Minibinder variants against Flavobacteriales ribonuclease Z

The target is ribonuclease Z from Flavobacteriales, possibly a single domain of it.

Target sequence: MDSIKYFNPKTSSELNQLLEKLLVNDFNFNIIINLDNLNDISFLTKIYNLLDLLKKNKKSLVVVSSHLIDKQVNVVPTLSEAYDIIELEEIERDLLS

Starting binder sequence: QAARRARISEEEFREIARRFLRFIRRLESDDRRGSPEFRERMLRRAYRYLRELVERARRSARQ

This is the structural model for those sequences.
């Protein structure tokens, strides 16, 4: 399994700083971002941009949240489910390559 | 998709199939792993790709 980076920003300011760093850097890892502590939806546009970037790099993005519902990004309520999504998507990418 | 391979070697088939089957077995055996809805969705997705893998292996065997 390719490397996975887990992020758990505690505030909207921390989340914005994290997303700004991830969007401007070239990296080669899957990303899990836990948003359970946040109710602010203003970050969704940056999350979608990050998803597009990761897809281009053949990597996965999963959001952990018990209350966010979204059609574009994978959102699951637990870290265990996030790891399961990433594992499945890596197998799928290997099949499709 | 233009980049998708039509052929798969026997070794590649076995490795990818083993990974899908291990994933499926883990989700089926551990009902505490995610919600029932999540497990059903992941299993349905995994079985769909496993079927695609088998179809590619059948095409490779005919060629």
């Amino acid at each position: 399994m390719d490397s996975i980076k887990y992020f758990n920003p505690k505030t909207s300011s921390e989340l914005n700083q994290l997303l700004e760093k991830l969007l401007v850097n070239d990296f080669n890892f899957n990303i899990i971002i836990n948003l359970d502590n946040l109710n602010d939806i203003s970050f969704l546009t940056k999350i979608y941009n990050l998803l597009d970037l990761l897809k281009k790099n053949k990597k996965s993005l999963v959001v952990v949240s018990s209350h966010l519902i979204d059609k574009q990004v994978n959102v699951v309520p637990t870290l265990s489910e996030a790891y399961d999504i990433i594992e499945l998507e890596e197998i799928e990418r290997d099949l499709l390559s | 998709q233009a980049a998708r391979r039509a052929r798969i070697s026997e070794e590649e088939f076995r490795e990818i199939a083993r990974r899908f089957l291990r994933f499926i077995r883990r989700l089926e055996s551990d009902d505490r792993r995610g919600s029932p809805e999540f497990r059903e969705r992941m299993l349905r997705r995994a079985y769909r790709y496993l079927r695609e893998l088998v179809e590619r292996a059948r095409r490779s065997a005919r060629q």

All structures and outcomes described here are computed predictions that no measurement has verified.

Variant L27H+R56L is predicted to behave much like the starting design, which remains the running best. In binder helix 2, His27 gains a hydrogen bond to target Asp84, but neighbouring Arg26 loses its salt bridge there. In helix 3, Leu56 cannot make the arginine's hydrogen bond to the backbone of target Leu95. Gains and losses may cancel.

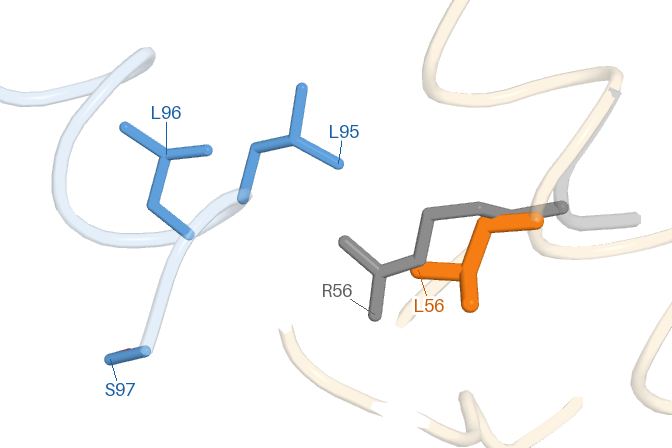
R56L near target Leu95, Leu96 and Ser97, with the old side chain gray, the new one orange and the target's residues blue. Dashes in these pictures mark polar contacts in a single prediction; a bond that most other predictions lack is treated as absent in the text.

Predicted binding under R5L+R33L is severely impaired. Binder position 5, in helix 1, trades a hydrogen bond to target Ser97 for packing on Leu95, while binder Arg56 loses hold of that leucine. In the binder's loop, Leu33 cannot keep the salt bridge to target Asp84, plausibly leaving that charge poorly compensated.

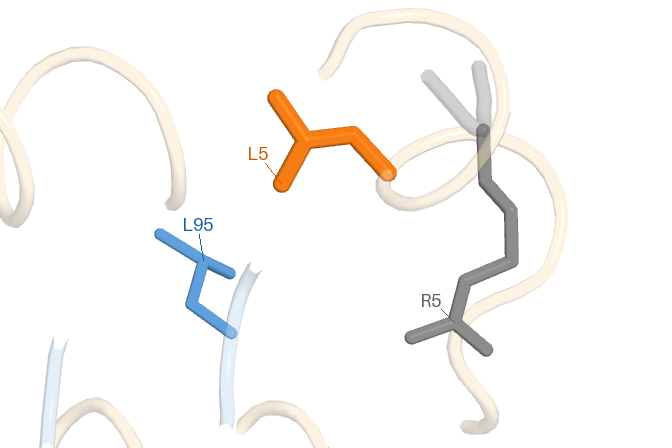
R5L beside target Leu95, with the old binder laid onto the new pose.

The I16V+R33I mutant looks like a long step backward in the model. Originally, Ile16 in binder helix 2 packs against target Leu95, and Arg33 pairs with target Asp84. Valine is shorter and isoleucine uncharged, but no reliable pose emerges to show which matters.

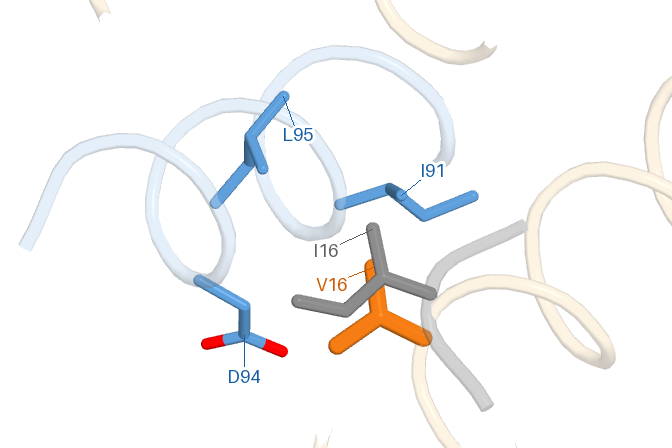
I16V with target Ile91, Asp94 and Leu95.

The R5S+R45N variant is expected to bind less tightly than the running best. Binder Ser5 has no lasting contact with the target. In helix 3, Arg45 lies along target Leu88 and forms salt bridges with Glu89 and Glu92, whereas the short, neutral Asn45 only grazes Leu88. The lost charge pairing is a likely contributor.

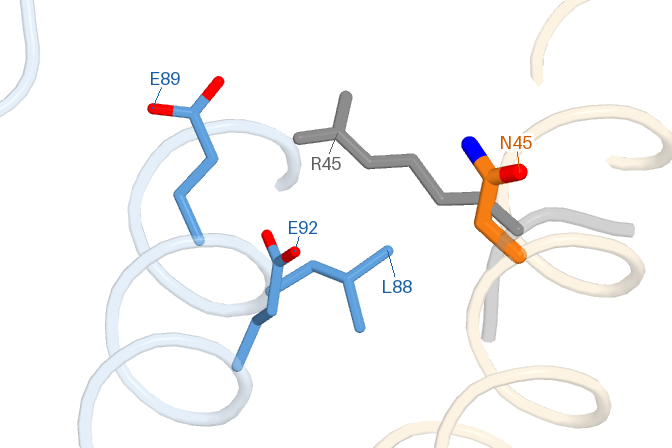
R45N with target Leu88, Glu89 and Glu92.

R19Q+R45H, compared with the running best, is predicted to reduce affinity sharply. Arg19, in binder helix 2, normally packs on target Ile91 and pairs with Asp94, so this variant removes two arginines that face acids. The pose is too uncertain to assign new contacts.

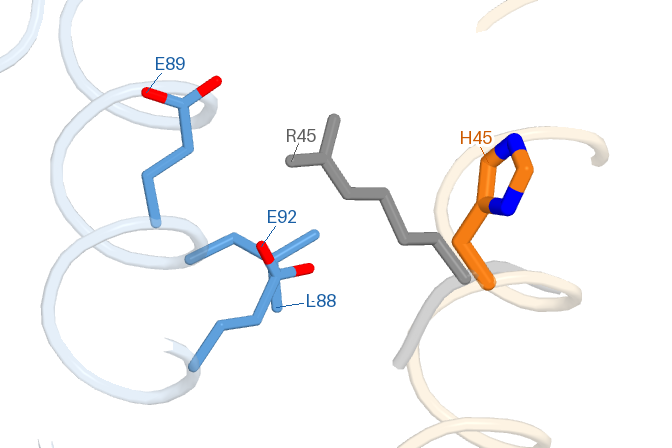
R45H with target Leu88, Glu89 and Glu92, the variant laid onto the earlier design's pose.

Variant R19N+F20S behaves in the model as a badly compromised binder. Phe20, in binder helix 2, sits among target Leu88, Ile91, Glu92 and Leu95. Ser20 and Asn19 merely brush Ile91, and the salt bridge to target Asp94 disappears. Small polar side chains probably leave this hydrophobic patch uncovered.

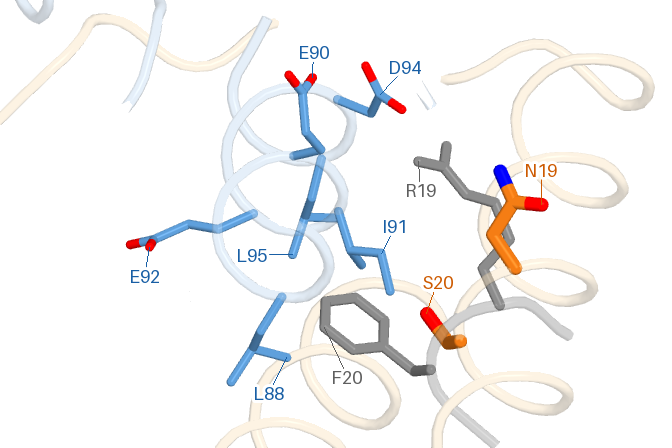
F20S and R19N with target Leu88, Glu90, Ile91, Glu92, Asp94 and Leu95.

Computed binding under I16S+F20L is greatly impaired. Binder Leu20 keeps only target Ile91 among the phenylalanine's partners, and Ser16 hardly reaches target Leu95. Binder Arg45 also loses its salt bridge to target Glu89. Hydrophobicity at position 20 may be insufficient without the ring's breadth, though Ser16 could share the blame.

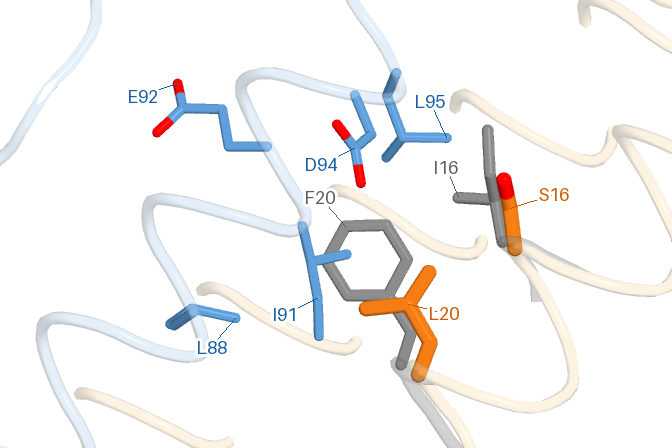
F20L and I16S with target Leu88, Ile91, Glu92, Asp94 and Leu95.

The I16K+R19Y mutant looks like a major setback in the prediction. It puts a charge where binder Ile16 meets target Leu95 and removes the one that pairs with target Asp94. Both seem poor matches, but there is no dependable pose to confirm this.

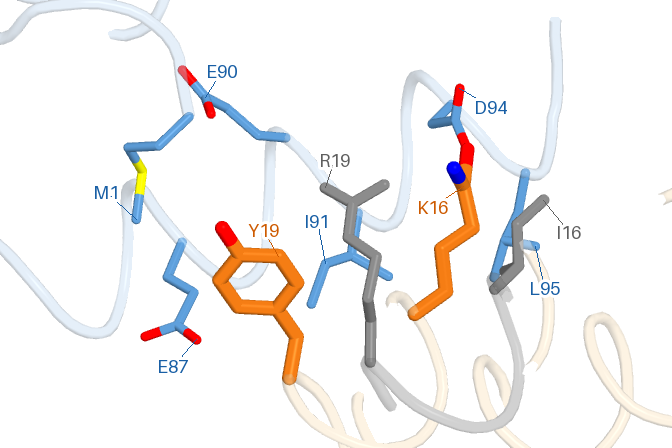
R19Y and I16K with target Met1, Glu87, Glu90, Ile91, Asp94 and Leu95.

The F38H+Y49N variant is predicted to bind more tightly and becomes the running best. Both positions are in binder helix 3. Phe38 packs on target Val76, Glu81, Asp84 and Ile85, while His38 keeps Glu81 and hydrogen bonds to Asp84. Asn49 gives up the tyrosine's contact with target Leu96, keeps Glu92 and Leu95, and adds a hydrogen bond to Glu92. Donors may suit these acidic spots better than the original rings, although neither mutation is tested alone.

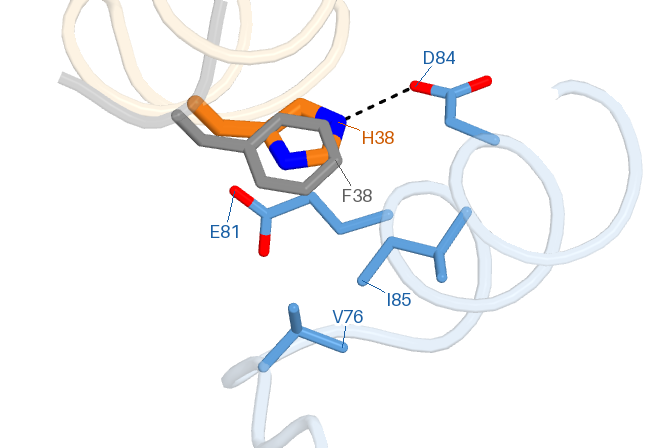
F38H with target Val76, Glu81, Asp84 and Ile85.

Q1S+E55D, compared with the running best, is predicted to preserve affinity and is not kept. Neither the binder's first residue nor position 55 in helix 3 touches the target consistently, before or after.

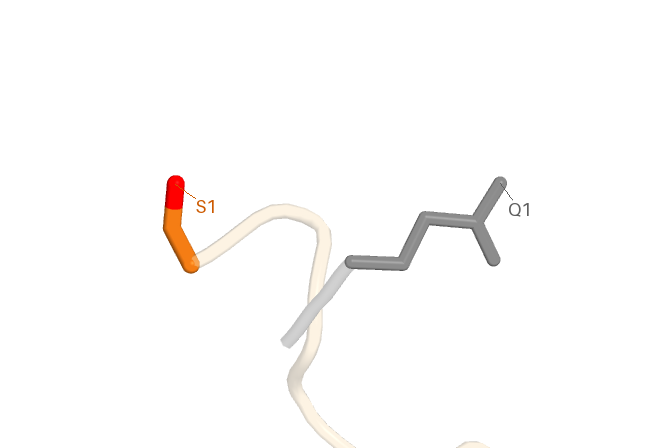
Q1S, with the old binder laid onto the new pose and no target residue close enough to draw.

Variant L27W+R33I is modelled as a much weaker binder. Where binder Leu27 only grazes target Asp84, Trp27 hydrogen bonds to it and also covers Val76, Glu81 and Ile85. However, Ile33 loses the arginine's bonds to target Ser80 and Asp84, the pose shifts, and binder Arg19 switches from target Asp94 to Glu87. The added packing apparently cannot offset these changes.

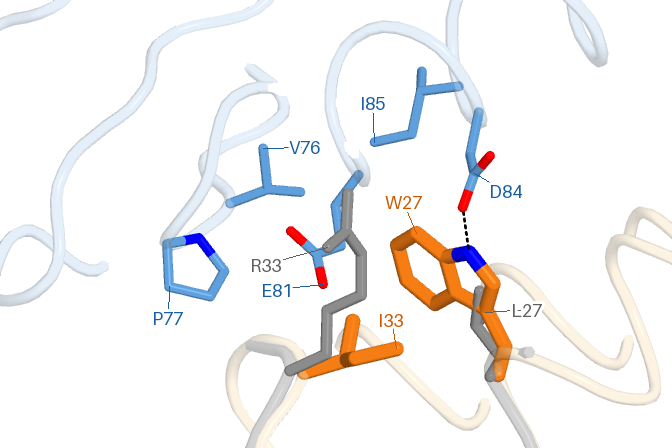
L27W and R33I with target Val76, Pro77, Glu81, Asp84 and Ile85, the old binder laid onto the new pose.

Predicted binding under F23K+R45M is heavily impaired. Phe23, in binder helix 2, normally rests on target Asp84, Glu87 and Leu88. Lysine lacks its flat surface, and methionine cannot form the salt bridges of binder Arg45. No trustworthy pose is available to separate these effects.

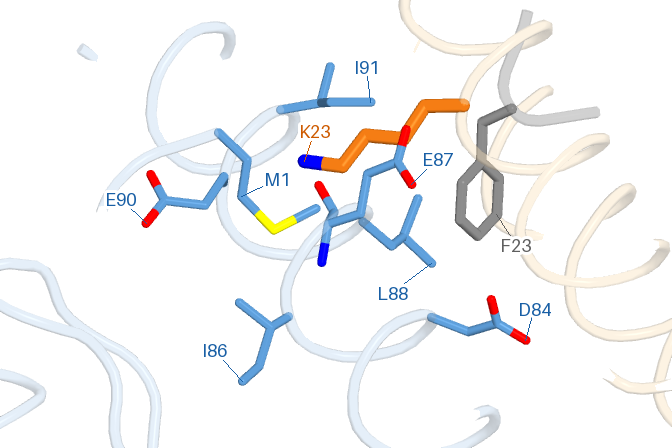
F23K with target Met1, Asp84, Ile86, Glu87, Leu88, Glu90 and Ile91, the variant laid onto the earlier design's pose.

The R4A+R33L mutant looks far weaker in the model. Binder position 4, in helix 1, makes no steady contact either way. Leu33 packs on target Thr78, abandoning the Ser80 hydrogen bond and the Asp84 salt bridge. Leaving the binder's loop without a charge for Asp84 is the likelier cause.

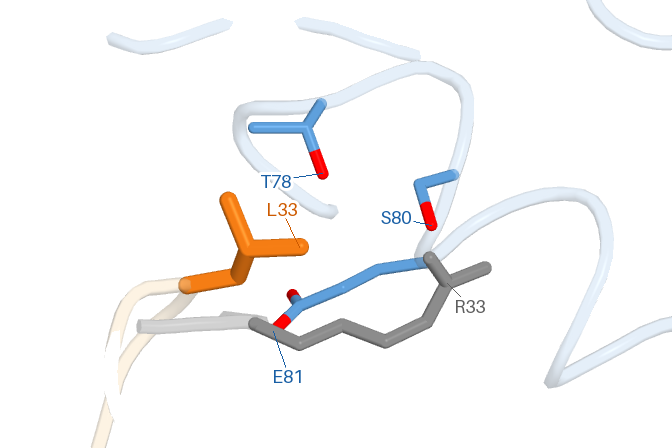
R33L with target Thr78, Ser80 and Glu81, the old binder laid onto the new pose.

The F20I+F23W variant is expected to bind less tightly than the running best. Binder Trp23 keeps the phenylalanine's contacts, adding target Ile91 and a hydrogen bond to the Asp84 backbone. Ile20, however, retains only Ile91, which suggests that lost coverage at position 20 outweighs any gain.

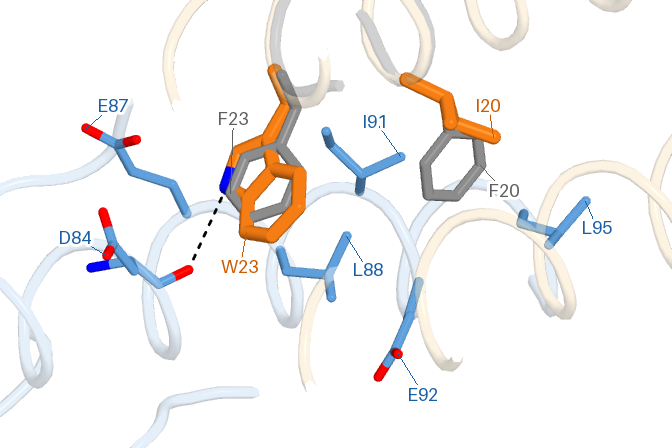
F23W and F20I with target Asp84, Glu87, Leu88, Ile91, Glu92 and Leu95.

F23M+E52M, compared with the running best, is predicted to reduce affinity. Binder Met23 still meets target Asp84, Glu87 and Leu88, and Met52 in helix 3 packs on target Leu95 as the glutamate does. The contacts do not explain the decline.

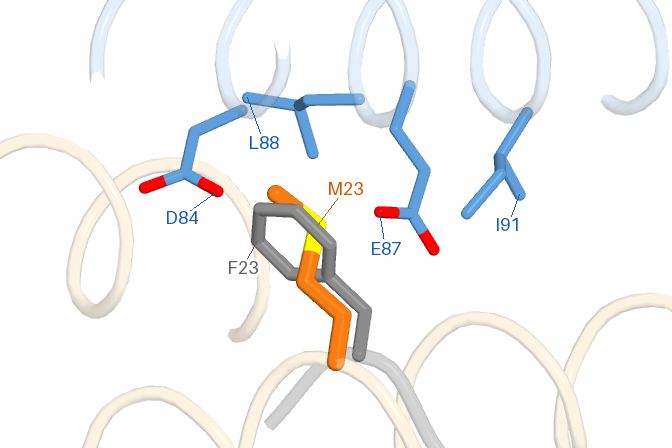
F23M with target Asp84, Glu87, Leu88 and Ile91.

Variant R33Q+G34R behaves in the model as an improved binder and becomes the running best. In the binder's loop, Arg34 replaces a glycine that scarcely reaches the target, packs on target Glu81 and Asp84, and takes over the Asp84 salt bridge. Gln33 leaves target Ser80 and Asp84 to pack on Thr78 and hydrogen bond to it through its own backbone. The pair seems to preserve the charge pairing while engaging more surface.

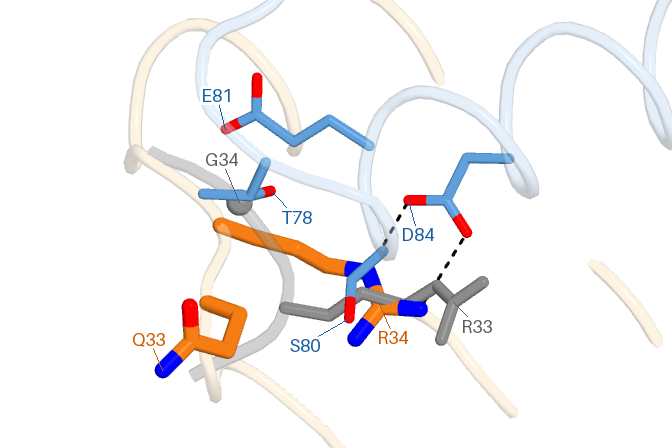
R33Q and G34R with target Thr78, Ser80, Glu81 and Asp84, the old binder laid onto the new pose.

Computed binding under F20Y+R56Y is impaired. Binder Tyr20 holds target Leu88 and Ile91 but loses Glu92 and Leu95, perhaps because its hydroxyl fits poorly. Tyr56 drops the arginine's packing and hydrogen bond at target Leu95, and binder Asn49 loses that leucine too.

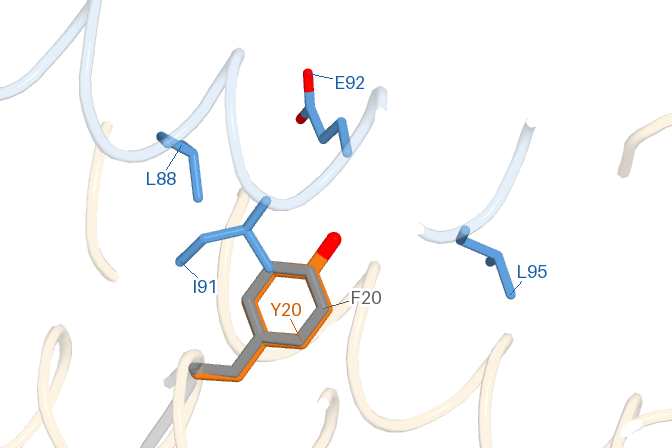
F20Y with target Leu88, Ile91, Glu92 and Leu95.

The R34T+A46M mutant looks like a large step backward in the prediction. Binder Thr34 only skims target Glu81, again leaving the loop without a salt bridge to Asp84. Met46, in helix 3, reaches target Leu88 better than alanine does, but binder Phe20 loses Leu88 and Glu92, possibly through crowding.

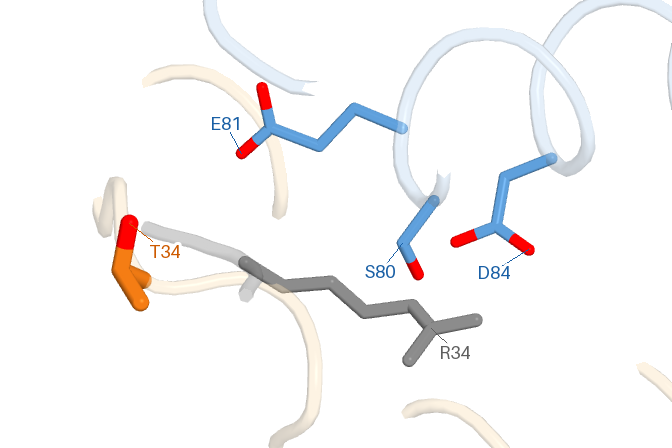
R34T with target Ser80, Glu81 and Asp84.

The Q33L+E52I variant is predicted to bind about as tightly as the running best and is not kept. Binder Leu33 retains the backbone hydrogen bond to target Thr78 and shifts its packing to Ser80. Ile52 packs more closely on target Leu95, while binder Arg56 loses its packing there. Leucine now seems tolerable at position 33, presumably because Arg34 supplies the charge.

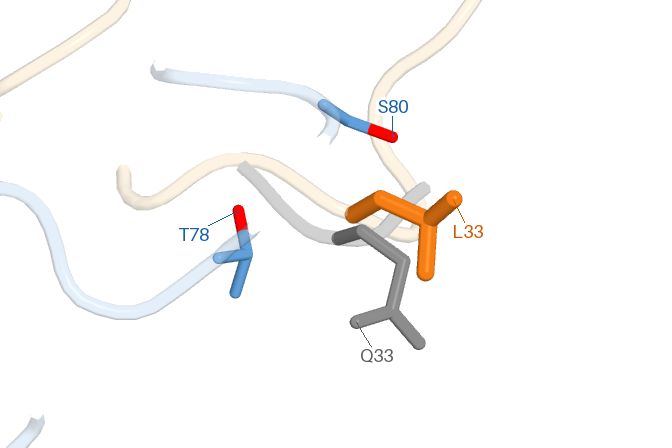
Q33L with target Thr78 and Ser80.

The best design overall carries R33Q+G34R+F38H+Y49N. It has a confidently modelled interface and is predicted to bind better than the start.

Final binder sequence: QAARRARISEEEFREIARRFLRFIRRLESDDRQRSPEHRERMLRRAYRNLRELVERARRSARQ

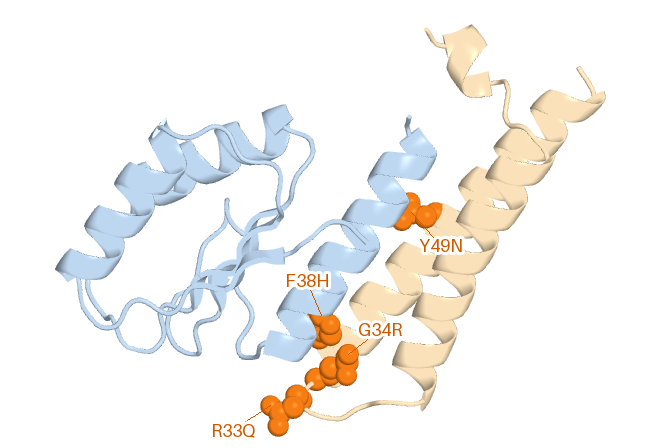
The final complex, with the target pale blue, the binder pale orange and side chains that differ from the start as orange spheres.

The predictions favor a binder that covers the target's helical Leu88, Ile91 and Leu95 with hydrophobic side chains and meets the surrounding acids with arginines and hydrogen-bond donors. Binder Phe20 and Phe23 form the centre, with Ile16 and Leu53 packing on target Leu95. Around them, binder Arg19 pairs with target Asp94, Arg26 with Asp84 and Glu87, and Arg45 with Glu89 and Glu92. The binder's loop appears to need an arginine for target Asp84, best supplied by Arg34 alongside Gln33. Binder His38 and Asn49 are favored together as donors to target Asp84 and Glu92.

The predictions argue against leaving that loop without its arginine, replacing either central phenylalanine, shrinking or charging Ile16, or neutralizing Arg19 or Arg45. Because every variant carries two mutations, these preferences for individual positions remain inferences.